# Mutations in a nanobody against leucine--tRNA ligase

The target is leucine--tRNA ligase from an Oscillospiraceae bacterium, possibly a single domain of it: MTGKMACQNDWPSFDETKTAAATVEMAVQVGGKLKGTVILPADCDEETVKSAALKVEKVQKAAEGMQIVKTIYIKNRLINLIVKPQ

The starting nanobody, numbered sequentially along its chain: QVQLVESGGGLVRTGGSLRLSCAASGSISGIASAKWYRQAPGLQREWIATIYIGGYPEYASSVEGRFTGSRENEETVYLYLNNLEPEDTAVYYCEVNLEFSEDTYWGQGTQVTVSS

A model of the two together, with the target as the first chain:
């Protein structure tokens, strides 16, 4: 009766197809100005997106000598790092 | 082609209120941030407010508590001007950055005149 035998056979394949179909391009901003984009799986949490955003070269340059005082994250859409001088 | 239009200015008495709007058209991406400035005759342009998509508005001390900014939708930001005084008389401008553009846009401005 348990249709869960298909679950044992599904693990290897369900990620590859769905992951390729479920990526999003998100705007990365510093102080509300676009500095780049990141392409990540859909529905990533804020910390994952923030880590990727901080690797963008233009973000690193814009953040030199600055501290991040606020992060605005809108899932699947954008992350904005609001900065003030240190 | 992105065009930015401010509107909602006018003549009001001291203590009155106005709602300014800043609308972007011709873009497929929404407003990421809007900064409001004003310039009275013979004075330098003054920053007064910044509104980000998702919140976190910032205000100059000269207007804090009286002015409130909000994002209405993808293309429109409002600035509510309350308890207006004659020294608030100025042309009001918005500066907009879009979510997926490195360009910054300015409108033509909207006149606010506050009479005694």
């Amino acid at each position: 009766m348990t249709g869960k035998m298909a679950c044992q056979n599904d693990w290897p394949s369900f990620d590859e197809t769905k992951t390729a179909a479920a990526t999003v391009e998100m705007a990365v901003q510093v102080g509300g100005k676009l500095k780049g984009t990141v392409i990540l799986p859909a529905d990533c949490d804020e910390e994952t997106v923030k880590s990727a955003a901080l690797k963008v070269e233009k973000v690193q340059k814009a953040a030199e000598g600055m501290q991040i005082v606020k992060t605005i994250y809108i899932k699947n859409r954008l992350i904005n790092l609001i900065v003030k001088p240190q | 082609q992105v065009q930015l239009v401010e509107s909602g200015g006018g003549l009001v008495r001291t203590g009155g209120s106005l709602r300014l709007s800043c609308a972007a058209s011709g873009s497929i991406s929404g407003i990421a941030s809007a900064k409001w400035y004003r310039q009275a005759p013979g004075l330098q342009r003054e920053w007064i407010a910044t509104i980000y998509i998702g919140g976190y508005p910032e205000y100059a001390s000269s207007v804090e508590g009286r002015f409130t900014g909000s994002r209405e939708n993808e293309e429109t930001v409002y600035l509510y001007l309350n308890n207006l005084e004659p020294e608030d008389t100025a042309v009001y401008y918005c500066e907009v950055n879009l979510e997926f553009s490195e360009d910054t846009y300015w409108g033509q401005g909207t006149q606010v005149t506050v009479s005694s």

Nothing was measured, and every structure and effect on binding described here is a model's prediction.

Trial 1. Y52F and Y56S changed two CDR2 tyrosines of the starting design, the first reference. Y52 had rested on target G31, G32, I72 and I82, and Y56 on target K70 and I82. The variant was predicted to keep the reference's affinity and was not adopted. F52 retained the tyrosine's contacts, while S56 only grazed K70, suggesting that neither the hydroxyl at 52 nor the ring at 56 was essential.

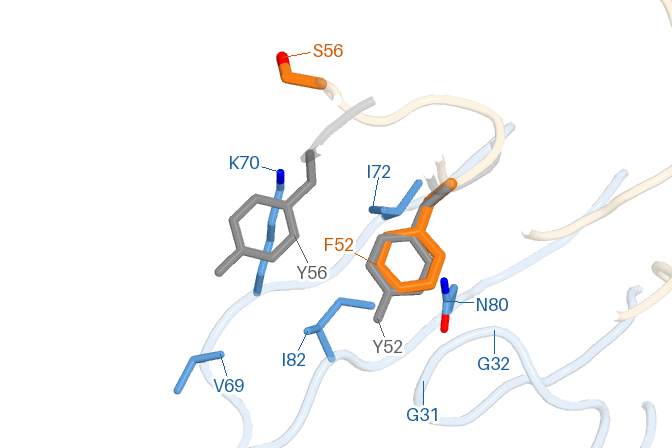
Y52F and Y56S near target G31, G32, K70, I72 and I82, with old side chains gray, new ones orange and target residues blue. The close-ups each come from a single predicted structure, whose polar contacts are dashed; the text goes by what most predictions agree on, which may be fewer bonds.

Trial 2. Y56L was paired with E58Y, which replaced a CDR2 glutamate salt-bridged to target K84. The modelled binder held the target about as firmly, and the reference stayed. Neither new residue made a lasting contact, so the old interactions with target K70, I82 and K84 appeared dispensable.

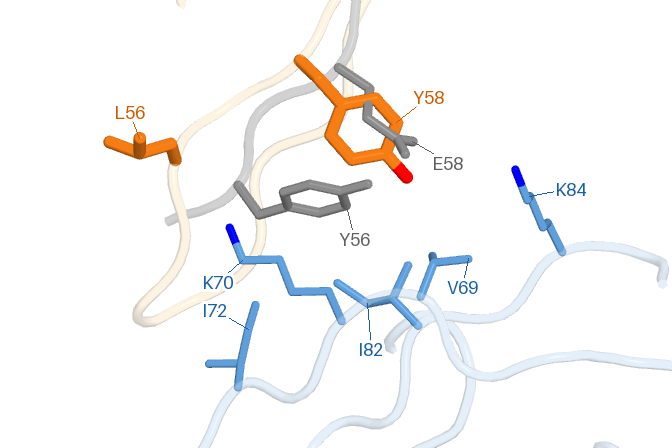
Y56L and E58Y near target K70, I82 and K84.

Trial 3. E99W replaced a CDR3 glutamate that formed a salt bridge with target R77 and lay against L78. Predicted affinity came out far behind the reference. The variant could not be placed reliably on the target, perhaps because the indole was too bulky for this site.

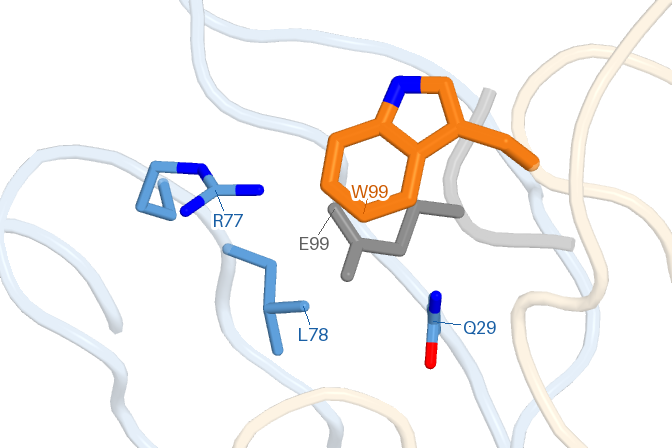
E99W near target Q29, R77 and L78.

Trial 4. Y52V and F100M removed two rings, one on the target's G31, G32, I72 and I82 patch, the other in CDR3, lying across target E25, M26, A27 and T37. The variant was predicted to engage the target less strongly. V52 reached only I72, M100 only A27, and binder Y56 lost target K70. Reduced coverage of these surfaces was the likely cause, though either mutation could have been responsible.

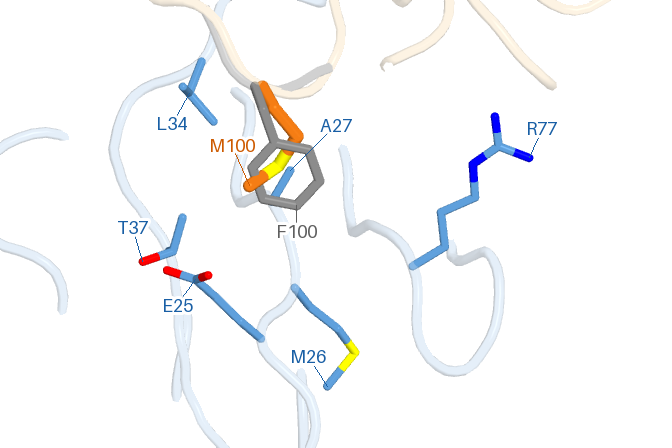
F100M near target E25, M26, A27 and T37.

Trial 5. N97T and L98V altered neighbouring CDR3 residues, of which N97 lay against target K33 and L98 brushed target Q29. Together they lowered predicted affinity. No dependable pose emerged, so contacts offered no explanation, although two adjacent β-branched residues might have changed the loop's shape.

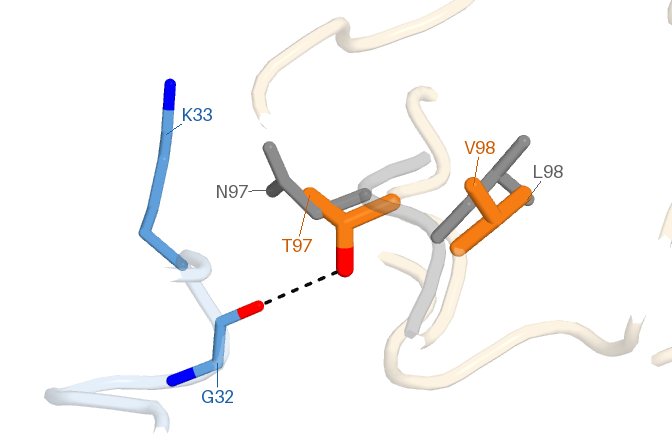
N97T and L98V near target G32 and K33.

Trial 6. A32F and S33Y put aromatic rings into CDR1, where A32 had just reached target Q29 and G32, and S33 target G31 and G32. The variant was expected to lose much of its affinity. Its binding geometry was uncertain. Small residues facing a glycine loop can sit very close to its backbone, and one or both rings probably lacked room.

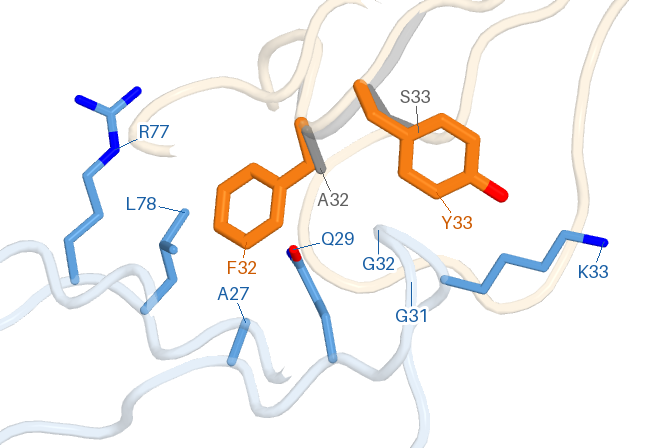
A32F and S33Y, laid onto the reference's pose, near target Q29, G31 and G32.

Trial 7. G54D and N97D added two carboxylates, replacing a CDR2 glycine at the edge of target I72 and I74 and the asparagine against target K33. The modelled binder held the target about as firmly, leaving the reference in place. D54 met I72, D97 formed a salt bridge with K33, and binder R71 no longer sat near the like-charged target R77. The cost of desolvating the new charges may have cancelled these apparent benefits.

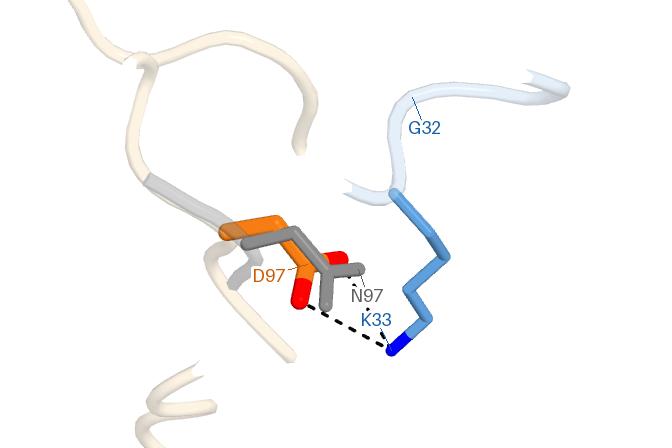
N97D near target G32 and K33.

Trial 8. S33N alone enlarged the serine that skimmed target G31 and G32. Computed affinity came out behind the reference. N33 settled against G32 and hydrogen-bonded to its backbone, but binder I53 lost target I74 and binder N97 lost target K33. Even this modest increase in size seemed to displace other parts of the interface.

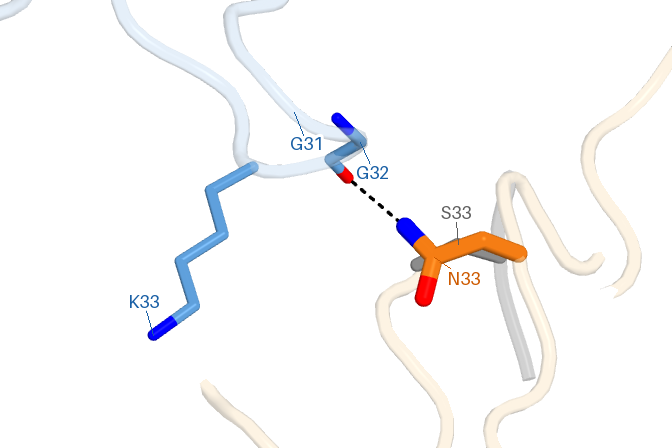
S33N near target G31, G32 and K33.

Trial 9. E99I replaced the glutamate that paired with target R77 and touched L78. The variant was predicted to engage the target more strongly and became the reference. I99 kept the L78 contact, and its backbone hydrogen-bonded to target Q29. Binder R71 also moved clear of target R77. A compact hydrophobic side chain apparently suited the leucine's surroundings well enough to outweigh the lost salt bridge.

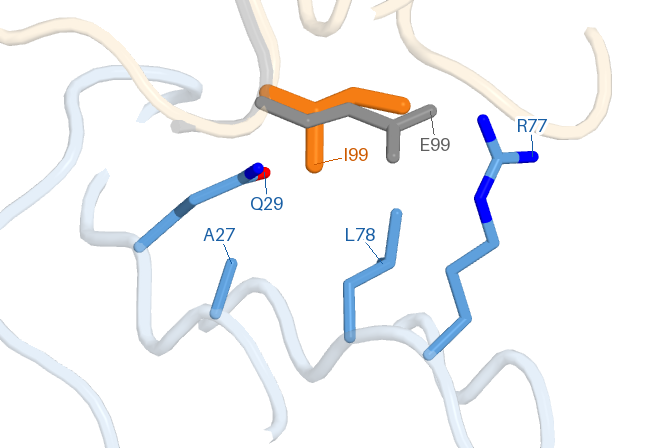
E99I near target A27, Q29, R77 and L78.

Trial 10. A32T and S101D changed the CDR1 alanine, now resting on target G32, and a CDR3 serine in marginal contact with target L34. The pair raised predicted affinity and was carried forward. T32 lay against target Q29 and G32 and hydrogen-bonded to Q29, whereas D101 stayed peripheral. Elsewhere, binder N97 gained target G32, F100 gained E25 and E58 paired with K70, while Y56 left K70 and I82. Threonine's small size and hydroxyl offered the clearest explanation, but it was not tested alone.

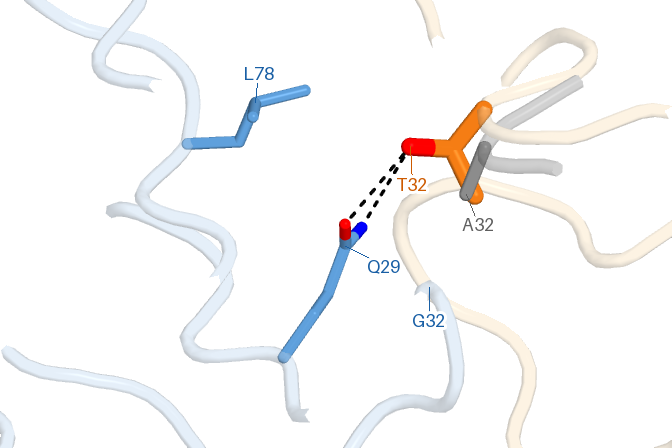
A32T near target Q29, G32 and L78.

Trial 11. I28V shortened a CDR1 residue with no persistent target contact. The variant was expected to keep the reference's affinity and was not retained. V28 also stayed off the target, so the missing methyl group probably mattered little.

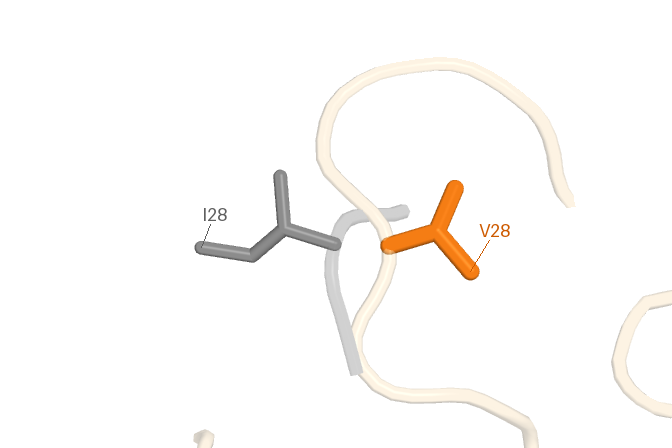
I28V, with no target residue close enough to be drawn.

Trial 12. N97K put a lysine where asparagine lay against target G32 and K33. The modelled binder held the target far less firmly. No reliable pose was found, but a long, positive side chain beside K33 could bring both crowding and repulsion, consistent with the earlier tolerance of aspartate here.

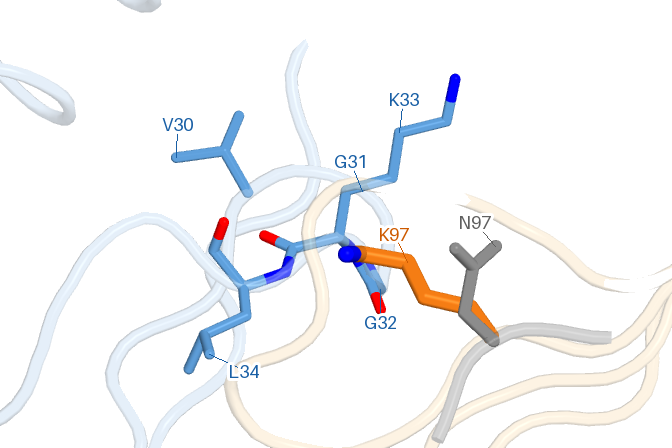
N97K, laid onto the reference's pose, near target G31, G32 and K33.

Trial 13. I53T and D101L changed a CDR2 isoleucine resting on target I74 and the aspartate that brushed target L34. Predicted affinity came out far behind the reference. Both new residues kept those contacts. Binder Y56 gained target K70, I72 and I82, but Y52 lost G32, F100 lost E25 and E58 lost its bridge to K70. A hydroxyl against a hydrophobic patch or an exposed leucine could be costly, though the contacts did not explain so large a drop.

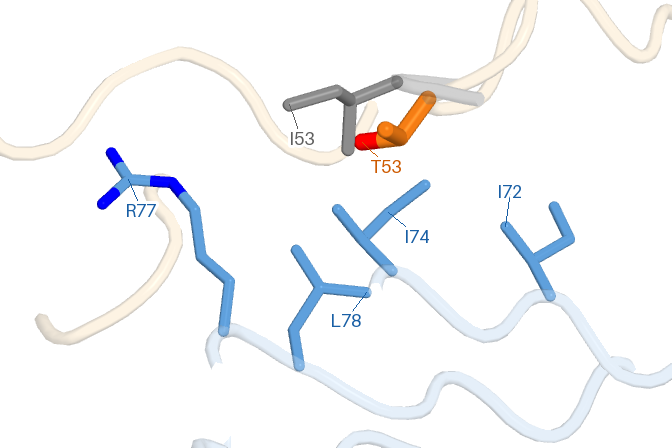
I53T near target I72, I74 and L78.

Trial 14. G54S and I99V replaced the glycine bordering target I72 and I74 and the isoleucine that touched target L78 and bonded through its backbone to Q29. The variant was predicted to engage the target less strongly. S54 met I72, and V99 kept both interactions and added target R77. Binder S29 gained a backbone hydrogen bond to R77 and Y56 gained target K70 and I72, while E58 lost K70. These largely favorable changes left the outcome unexplained, although valine may have filled the site less completely.

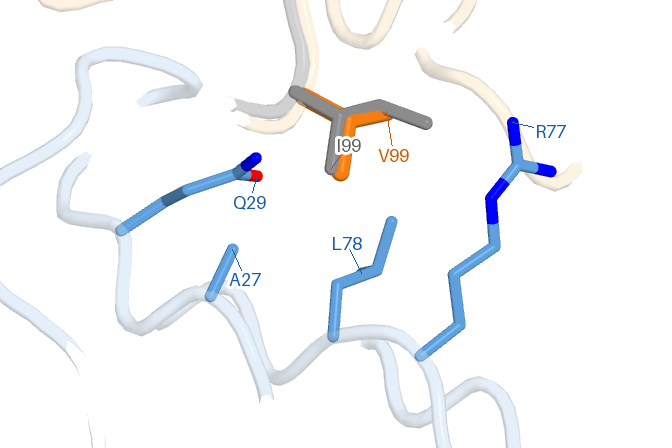
I99V near target A27, Q29, R77 and L78.

Trial 15. G30M and I53V changed a CDR1 glycine with no stable target contact and the isoleucine on target I74. They raised predicted affinity, making this variant the reference. M30 reached target R77, while V53 only grazed target I72 and L78. Binder Y56 regained target K70 and I82, E58 switched from K70 to K84, and T32 lost G32. Methionine's flexible chain may have added useful packing against the arginine, but valine's share could not be separated.

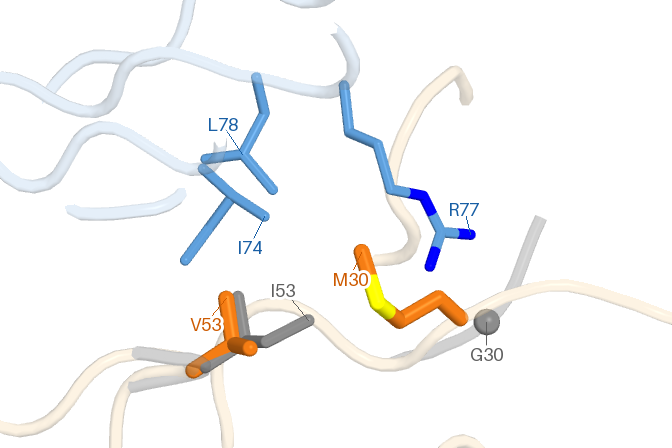
G30M and I53V near target I74, R77 and L78.

Trial 16. I99L and F100I altered the isoleucine, now against target Q29, R77 and L78, and the ring across target E25, M26, A27 and T37. The variant was expected to lose much of its affinity. L99 contacted A27, R77 and L78 but lacked the backbone bond to Q29, and I100 merely brushed target L34. Binder Y56 and E58 also lost target I82 and K84. As in trial 4, removing the ring uncovered the strand, a plausible cause alongside the lost hydrogen bond.

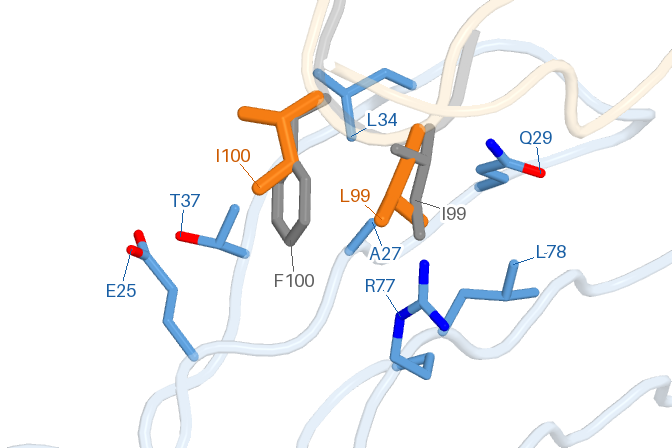
I99L and F100I near target E25, A27, Q29, T37 and L78.

Trial 17. E58S and L98E replaced the glutamate bridged to target K84 and the leucine at the edge of target Q29. The modelled binder held the target less firmly. S58 made no lasting contact, E98 stayed marginal, and binder Y56 and N97 lost target I82 and K33. Since the K84 bridge had been dispensable in trial 2, the leucine may have mattered more, perhaps by supporting CDR3.

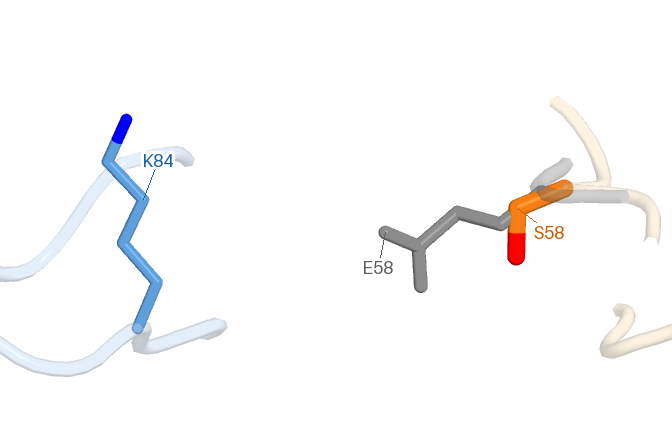
E58S near target K84.

Trial 18. T32I and E102F replaced the threonine hydrogen-bonded to target Q29 and a CDR3 glutamate that lay on target L34 and paired with target K58. Computed affinity came out far behind the reference. I32 still touched Q29 and F102 rested on target L34 and K35, but both polar interactions were gone. Binder S33 gained a hydrogen bond to the target G32 backbone, while N97 lost G32 and I99 lost its bond to Q29. The added hydrophobic contact apparently could not make up for these losses.

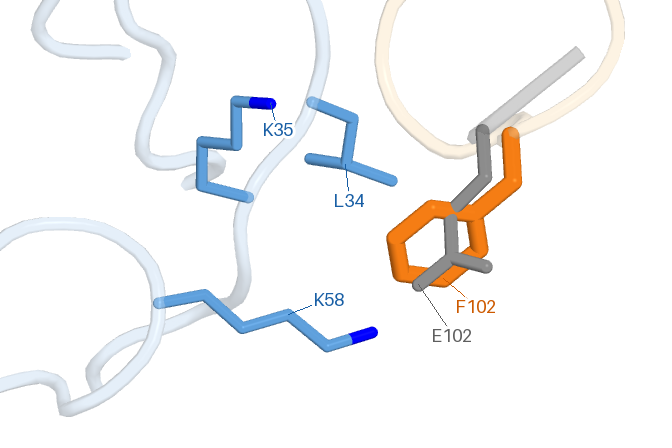
E102F near target L34, K35 and K58.

The best design came from trial 15 and carried G30M, A32T, I53V, E99I and S101D. It had a confidently modelled interface and was predicted to bind far more strongly than the start: QVQLVESGGGLVRTGGSLRLSCAASGSISMITSAKWYRQAPGLQREWIATIYVGGYPEYASSVEGRFTGSRENEETVYLYLNNLEPEDTAVYYCEVNLIFDEDTYWGQGTQVTVSS

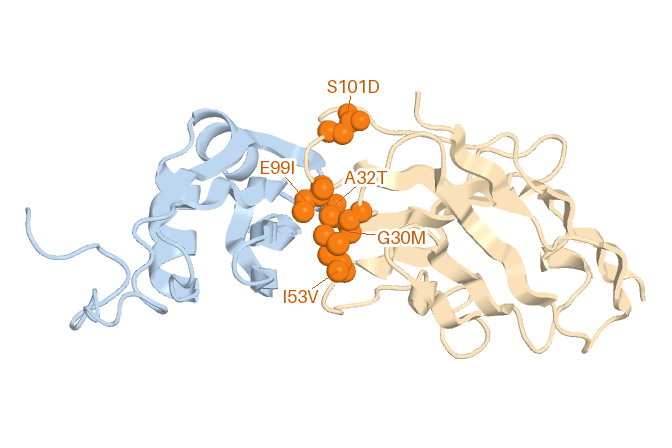
The final complex, with the target pale blue, the binder pale orange and side chains that differ from the start as orange spheres.

The predictions favor a binder with aromatic rings at 52, over target G31, G32, I72 and I82, and at 100, across target E25, M26, A27 and T37. Between them, they favor isoleucine at binder position 99, against target R77 and L78, and a small hydroxyl-bearing residue at 32, both hydrogen-bonded to target Q29. They also support methionine at binder position 30, a small hydrophobic residue at 53, serine at 33, asparagine or aspartate at 97, leucine at 98, and glutamate at 102 facing target K58. Many of these preferences rest on paired mutations and remain tentative. Binder positions 28, 56 and 58 appear more forgiving. The changes to avoid are added bulk against the target's glycine loop, tryptophan at binder position 99 and positive charge beside target K33.